Researcher: The starting design is a 92-residue minibinder against a PqqD family protein from Parvimonas.

Target: MNDIAFIKPQSFLSWQILEDRVIIKNEKDQSYFEFKDTGFEIIRMILCEEVNIRLIVDRISKIYNVDFNVLLSDVEEFLSNLIKDKLVYI

Starting design: NNPSEDEEFELYAALARAAKVGPSGSGKSSSKKYTFKELVKSRLKELKENGFLDDEELLKEVESLDFDDHKKVLKYMKKVLDAVIEEVKKRQ

Here is the predicted structure of the unmutated complex.
Amino acid sequence: MNDIAFIKPQSFLSWQILEDRVIIKNEKDQSYFEFKDTGFEIIRMILCEEVNIRLIVDRISKIYNVDFNVLLSDVEEFLSNLIKDKLVYI
Amino acid sequence: NNPSEDEEFELYAALARAAKVGPSGSGKSSSKKYTFKELVKSRLKELKENGFLDDEELLKEVESLDFDDHKKVLKYMKKVLDAVIEEVKKRQ
């Protein structure tokens, strides 16, 4: 995955950021998503900031005190699923 | 926030704000794609498990509700929200 490109939300999303989760509606296909825990932190960054995968992994690794390379693999998989579900693009 | 014209989605967000549940504890991130009925049912289960909703008739009503009838869905969700708000007030 290109680790310096910004990850951007698709323009056809509606979303609300709550204290413990993000809820998203894909307005193109009328599907819904809810993100908690680590997914909440990741999607909140993408919706609110210009972030790349390196910055995401760095921030999450500090929150959970997890090795960068182990976390990178998990974050890459999560982001790939977001792309597959038409929520974000690089 | 990027709000929707979908009144049901906005009411779901209000329901999620009304009763805060603690962390799930899983720690592992995954995405799950929901229909709106599935999303509502998932939230109802969470509310019941955390003691915010114990009305069994209201919980059963979601199973027979026609989610294509948006007026009925909104009415139902408002009943659920009212019940949850009442329970939250009892805990204060």

How does it sit?

Modeller: Its first helix lies across the target's strands, with binder F9 against target W15, I23 and Y32. A long loop runs past the target's helices and pairs backbones with target Y32, which the second helix also touches. The structures, and every verdict on whether binding rises, falls or holds, are computed rather than measured.

Researcher: With F9Y, does the binder become less sticky toward the target?

Modeller: Yes, it is predicted to be less sticky, so the starting design remains the incumbent. In the first helix, tyrosine gains hydrogen bonds to the backbone of target Q16 and I23 but loses phenylalanine's packing on S14 and I24. Binder S4 also loses its bond to target E27. Accommodating the hydroxyl probably costs more than it returns.

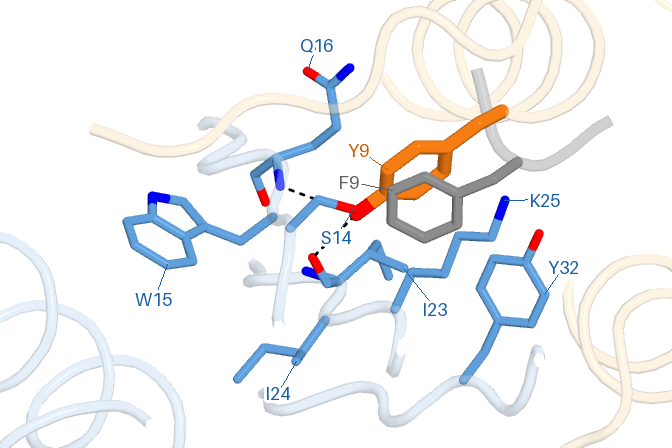
F9Y near target W15, Q16, I23 and Y32, with the old side chain gray, the new one orange and target residues blue. In every panel, a dashed line is a polar contact in that particular model; a bond that most other predictions lack is treated as absent in the text.

Researcher: How does K20P+Y34M affect recognition of the target?

Modeller: Predicted recognition improves, and this candidate becomes the incumbent. Both substitutions are in the long loop. Proline rests on target E19, which lysine only grazed, and binder V21 gains a backbone hydrogen bond to target D20. Methionine keeps the backbone pairing with target Y32 but packs on F33 instead. Proline may steady the loop, though neither substitution can be credited alone.

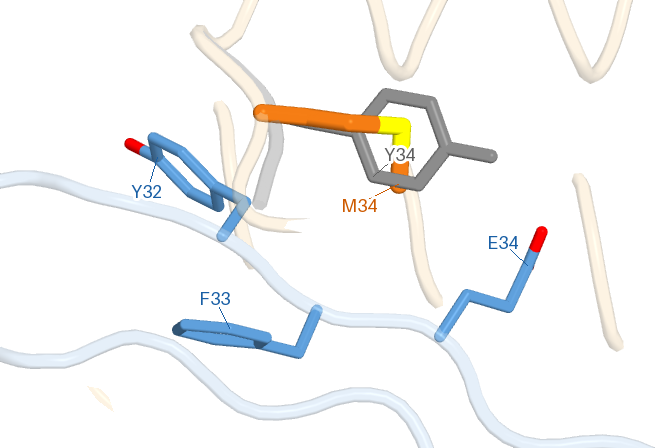
Y34M beside target Y32, F33 and E34.

Researcher: Is S29E predicted to strengthen or weaken binding?

Modeller: Neither; predicted binding stays about the same, and the incumbent stands. This loop serine now only brushes target F78, while glutamate packs on G39 and F78. Placing a charge by an aromatic ring may offset the added contact.

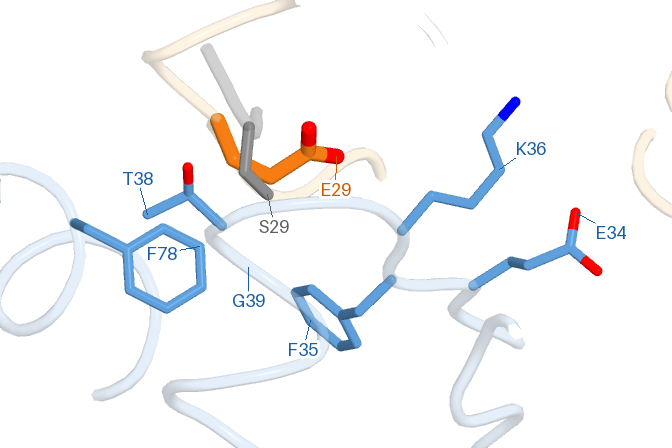
S29E near target T38, G39 and F78.

Researcher: Does S29V+L39R make the binder less sticky?

Modeller: Yes, in the prediction, so both are dropped. Valine packs on target T38 and F78. In the second helix, arginine keeps leucine's contacts with target Y32 and E34 and adds a hydrogen bond to the Y32 backbone. However, binder D6 loses its bond to that tyrosine, and binder A13 leaves target Q16. Arginine may crowd the site, but valine could also be responsible.

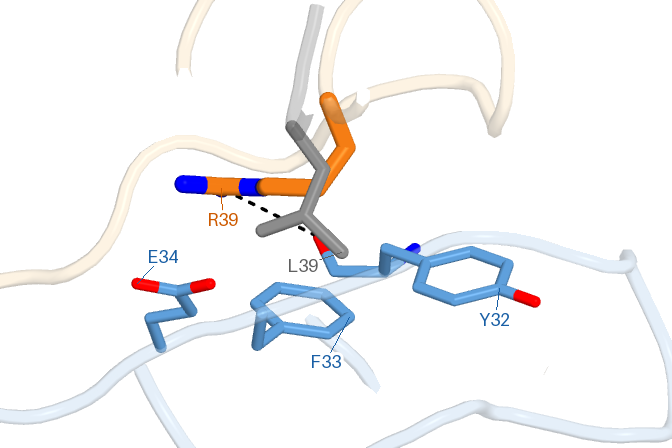
L39R beside target Y32, F33 and E34.

Researcher: What does K28E do to recognition?

Modeller: Modelled recognition looks essentially the same, so lysine stays. The charge reversal removes this loop residue's salt bridge with target D74, leaving faint contact around target D37. That bridge seems to contribute little.

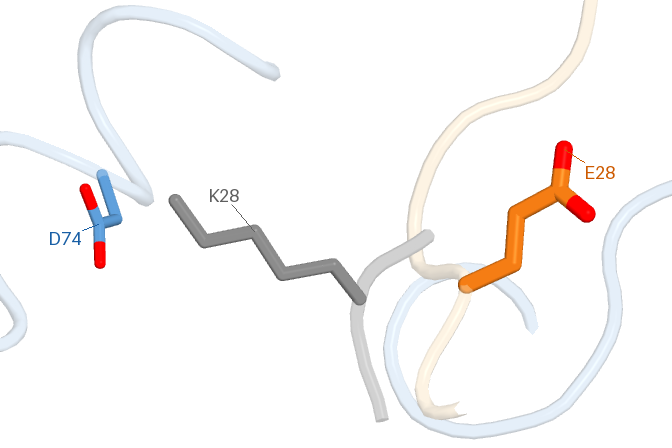
K28E with target D74.

Researcher: Would A13G+M34Y strengthen or weaken binding?

Modeller: Neither, by prediction, and the incumbent holds. Glycine gives up alanine's packing on target Q16 in the first helix. The restored tyrosine shifts packing from target F33 back to Y32. Backbone pairing survives with either residue at binder position 34, so it may matter more than the side chain.

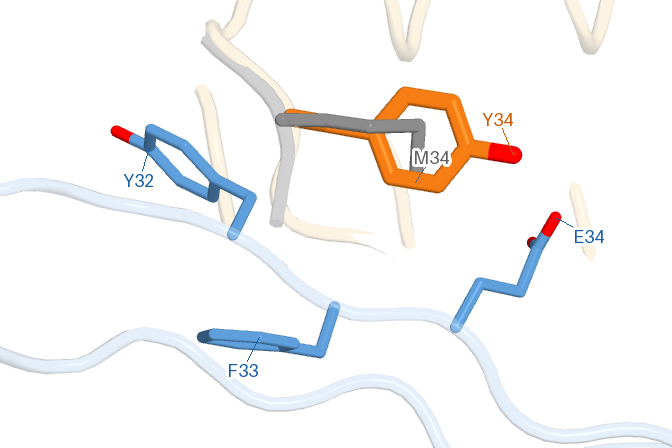
M34Y beside target Y32, F33 and E34.

Researcher: Is the G25S candidate less sticky?

Modeller: No, it is predicted to be equally sticky and is not kept. The loop glycine scarcely reaches target D37, and serine makes no lasting contact.

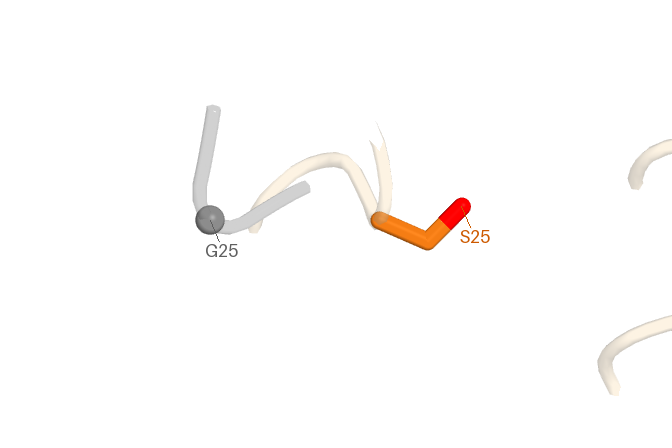
G25S, with the old binder laid onto the new pose and no target residue close enough to draw.

Researcher: How does recognition fare with F9I+F36H?

Modeller: Predicted recognition suffers badly, so the incumbent stays. Isoleucine loses phenylalanine's packing on target S14, W15, I23 and I24, touching Q16, K25 and Y32. The binder's N-terminal contacts rearrange too. Histidine in the second helix still packs on target Y32. I suspect the smaller, branched isoleucine cannot replace a flat ring, although histidine's polarity may contribute.

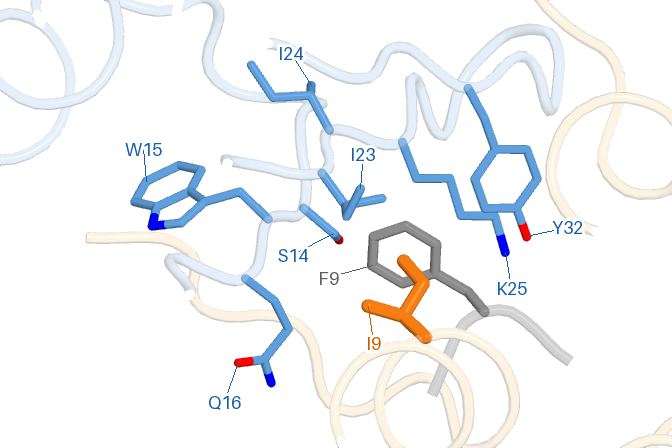
F9I among target S14, W15, I23, I24 and Y32.

Researcher: Is N1Y expected to strengthen or weaken binding?

Modeller: Neither; expected binding is about level, and asparagine stays. It packs on target Q16 and hydrogen-bonds to the I17 backbone, whereas tyrosine merely skims W15. Chain ends are often mobile, which could make such contacts cheap to lose.

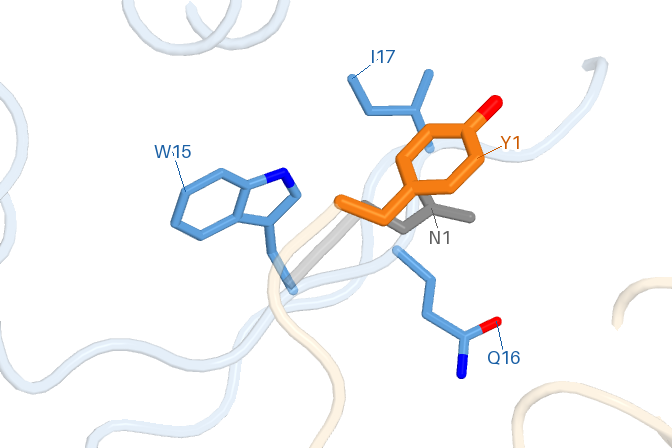
N1Y near target W15, Q16 and I17.

Researcher: Does R43D leave the binder less sticky?

Modeller: Yes, it is modelled as less sticky, so arginine stays. This second-helix arginine sits near the like charge of target R21, so an acid might seem attractive. Yet aspartate hardly reaches R21 and forms no salt bridge. The contacts don't explain the decline.

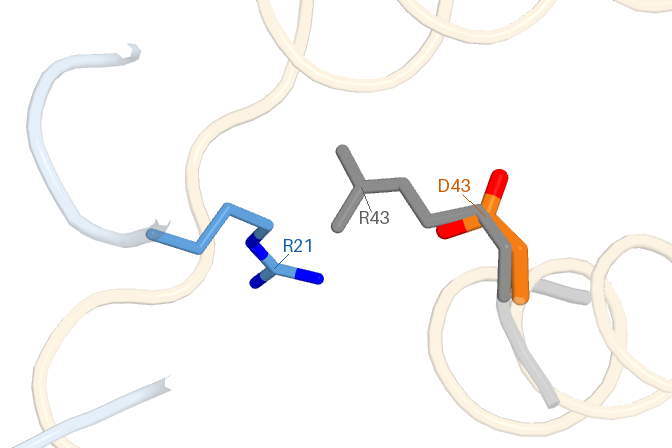
R43D with target R21.

Researcher: And the effect of K28H on recognition?

Modeller: Computed recognition is essentially unchanged, as is the incumbent. Histidine loses the salt bridge to target D74 and finds no steady partner. As with glutamate, that bridge looks dispensable.

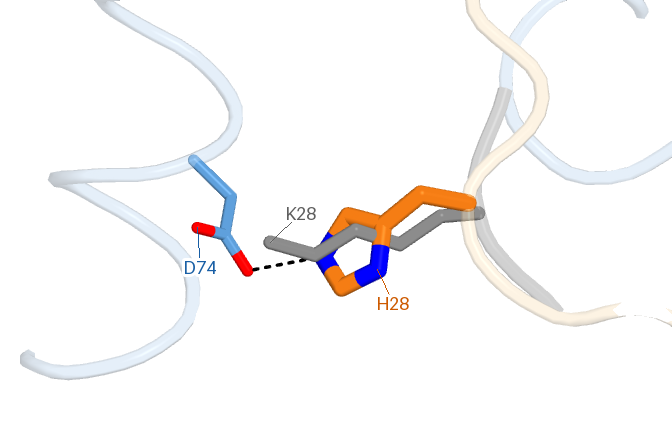
K28H with target D74.

Researcher: Does E7D+E10K strengthen or weaken binding?

Modeller: Neither; predicted binding holds, and the pair is set aside. Both lie in the first helix. Position 7 has no stable target contact either way, and lysine at 10 loses glutamate's hydrogen bond to target Q16, apparently a minor one.

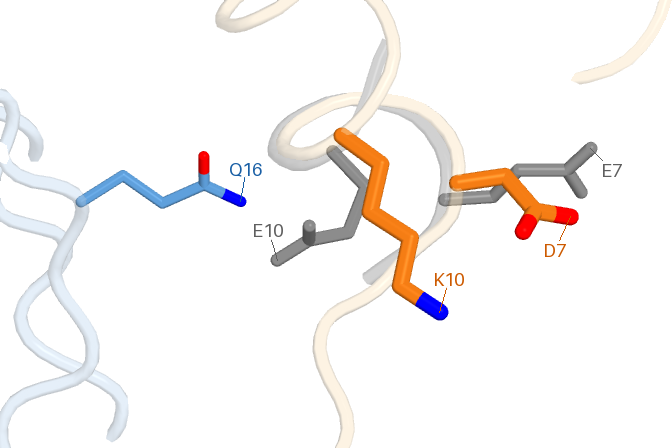
E7D+E10K with target Q16.

Researcher: With S31V, does the binder become less sticky?

Modeller: No, it is predicted to become stickier, and this is the new incumbent. The loop serine packs on target F35 and hydrogen-bonds to D85. Valine gives up that bond but nestles among target F33, F35, F78, N81, L82 and D85, between strand and helix. Binder S29 also settles against target F78. Burying a nonpolar side chain in this largely hydrophobic pocket probably outweighs the lost bond.

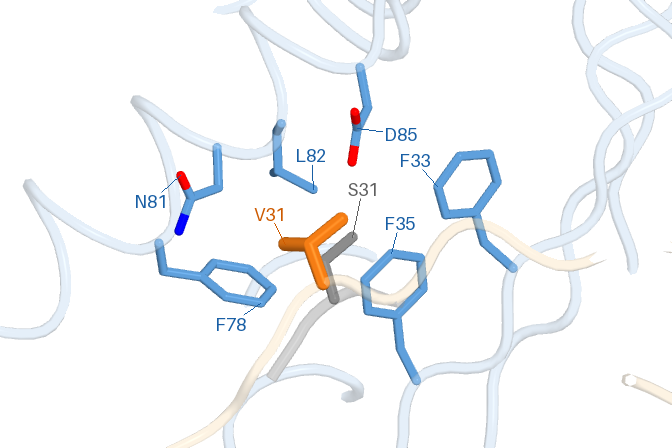
S31V among target F33, F35, F78, N81, L82 and D85.

Researcher: How does A16L+V21I affect recognition?

Modeller: Predicted recognition is much the same, so neither is kept. Leucine in the first helix packs on target L18, R21 and I23, far more than alanine does. But the loop loses hydrogen bonds from binder 21 to target D20 and from binder S24 to target D37. Gains and losses may cancel.

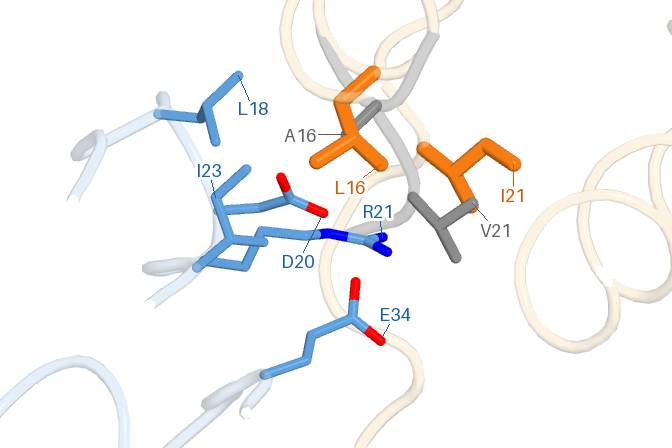
A16L+V21I near target L18, D20, R21 and I23.

Researcher: Is A13L predicted to strengthen or weaken binding?

Modeller: Neither; the prediction is about even, and alanine stays. Leucine adds target I23 to the Q16 contact, but binder F9, a helical turn away, loses target S14, W15 and I24. The two side chains may compete for space.

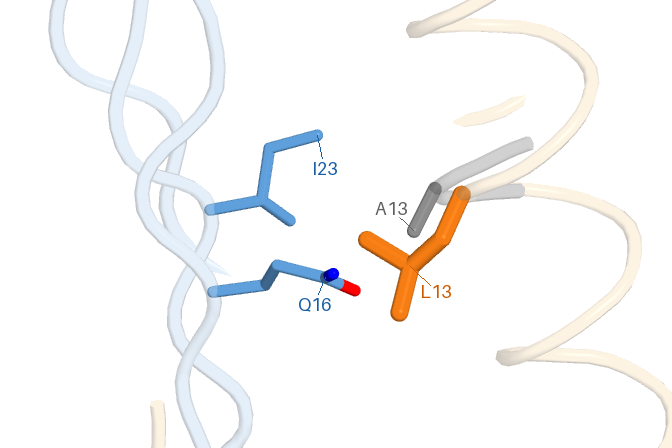
A13L beside target Q16 and I23.

Researcher: Is K32I any less sticky?

Modeller: No, equally sticky in the model, so the incumbent stands. Both lysine and isoleucine at this loop position only graze target Y32 and F33. Hydrophobicity presumably helps little without burial.

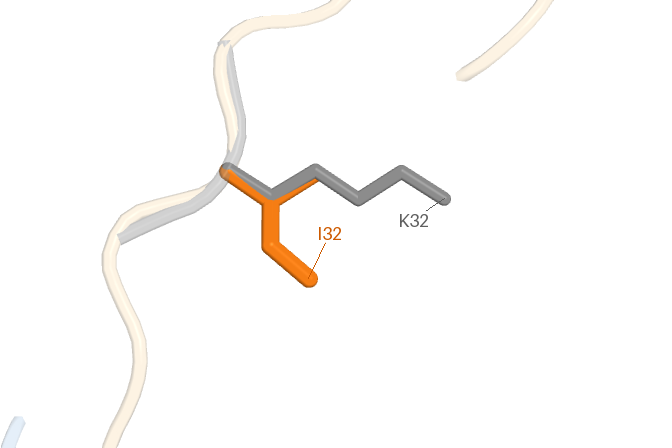
K32I, with no target residue close enough to draw.

Researcher: What happens to recognition with N1Q?

Modeller: Modelled recognition looks about the same, and it is not carried forward. Glutamine loses the contacts with target Q16 and I17, and binder N2 lets go of target L13 and W15. Binder E5 gains a salt bridge with target K25, which may compensate.

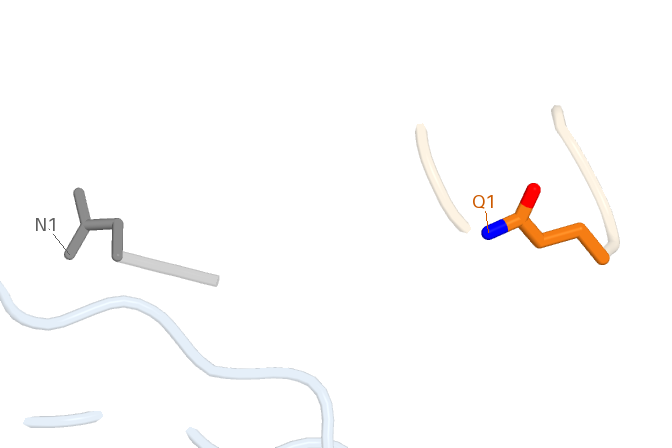
N1Q, with the old binder laid onto the new pose and no target residue close enough to draw.

Researcher: Would Y12L+S30K strengthen or weaken binding?

Modeller: Neither, as computed, so the incumbent remains. In the first helix, leucine trades tyrosine's packing on target I23 and hydrogen bond to E34 for packing on Y32. In the loop, lysine, like serine, only brushes target F35 and F78.

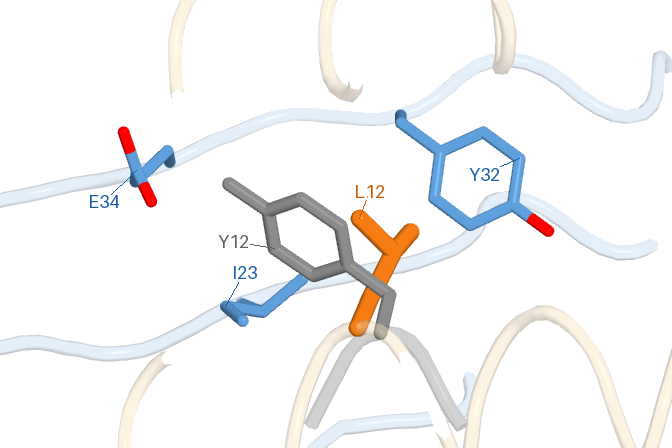
Y12L near target I23, Y32 and E34.

Researcher: Does N1L+N2L make the binder less sticky?

Modeller: No, predicted stickiness is about equal, and the pair is dropped. Neither leucine holds the target steadily, so the hydrogen bonds to target L13, W15 and I17 disappear. The binder's tip again seems to carry little weight.

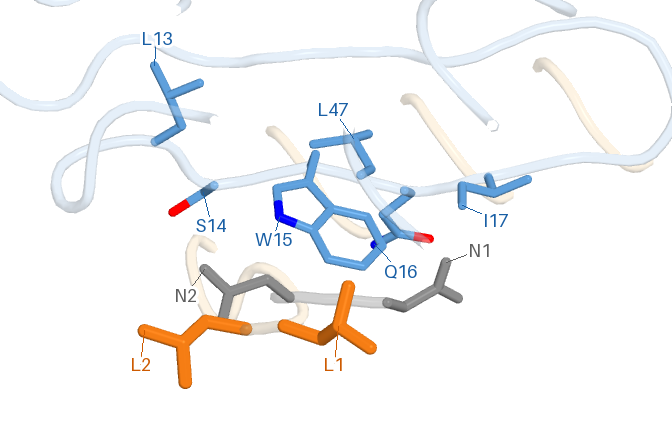
N1L+N2L near target L13, W15, Q16 and I17.

Researcher: Which design is best overall, and what does this target want?

Modeller: The best carries K20P+S31V+Y34M. It is predicted to bind far better than the start, and its modelled interface is confident.

Final design: NNPSEDEEFELYAALARAAPVGPSGSGKSSVKKMTFKELVKSRLKELKENGFLDDEELLKEVESLDFDDHKKVLKYMKKVLDAVIEEVKKRQ

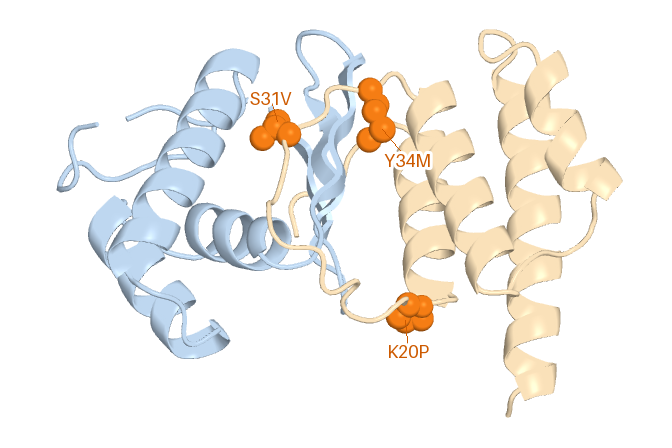
The final complex, with the target pale blue, the binder pale orange and side chains that differ from the start as orange spheres.

Modeller: The predictions favor two nonpolar anchors: phenylalanine at binder 9, against target W15, I23 and Y32, and valine at binder 31, in the pocket lined by target F33, F35, F78 and L82. They also favor proline at binder 20 with methionine at 34, supported only as a pair, with backbone pairing to target Y32 preserved.

They favor keeping binder R43 over aspartate, and, less certainly, F36 and L39, which change only alongside other substitutions. They argue against a hydroxyl on the position 9 ring, and probably against replacing that ring with a branched side chain. Binder positions 1, 2, 25, 28 and 32 tolerate the substitutions tried, but extra hydrogen bonds or bulk bring no predicted gain where they disturb the packing of binder F9.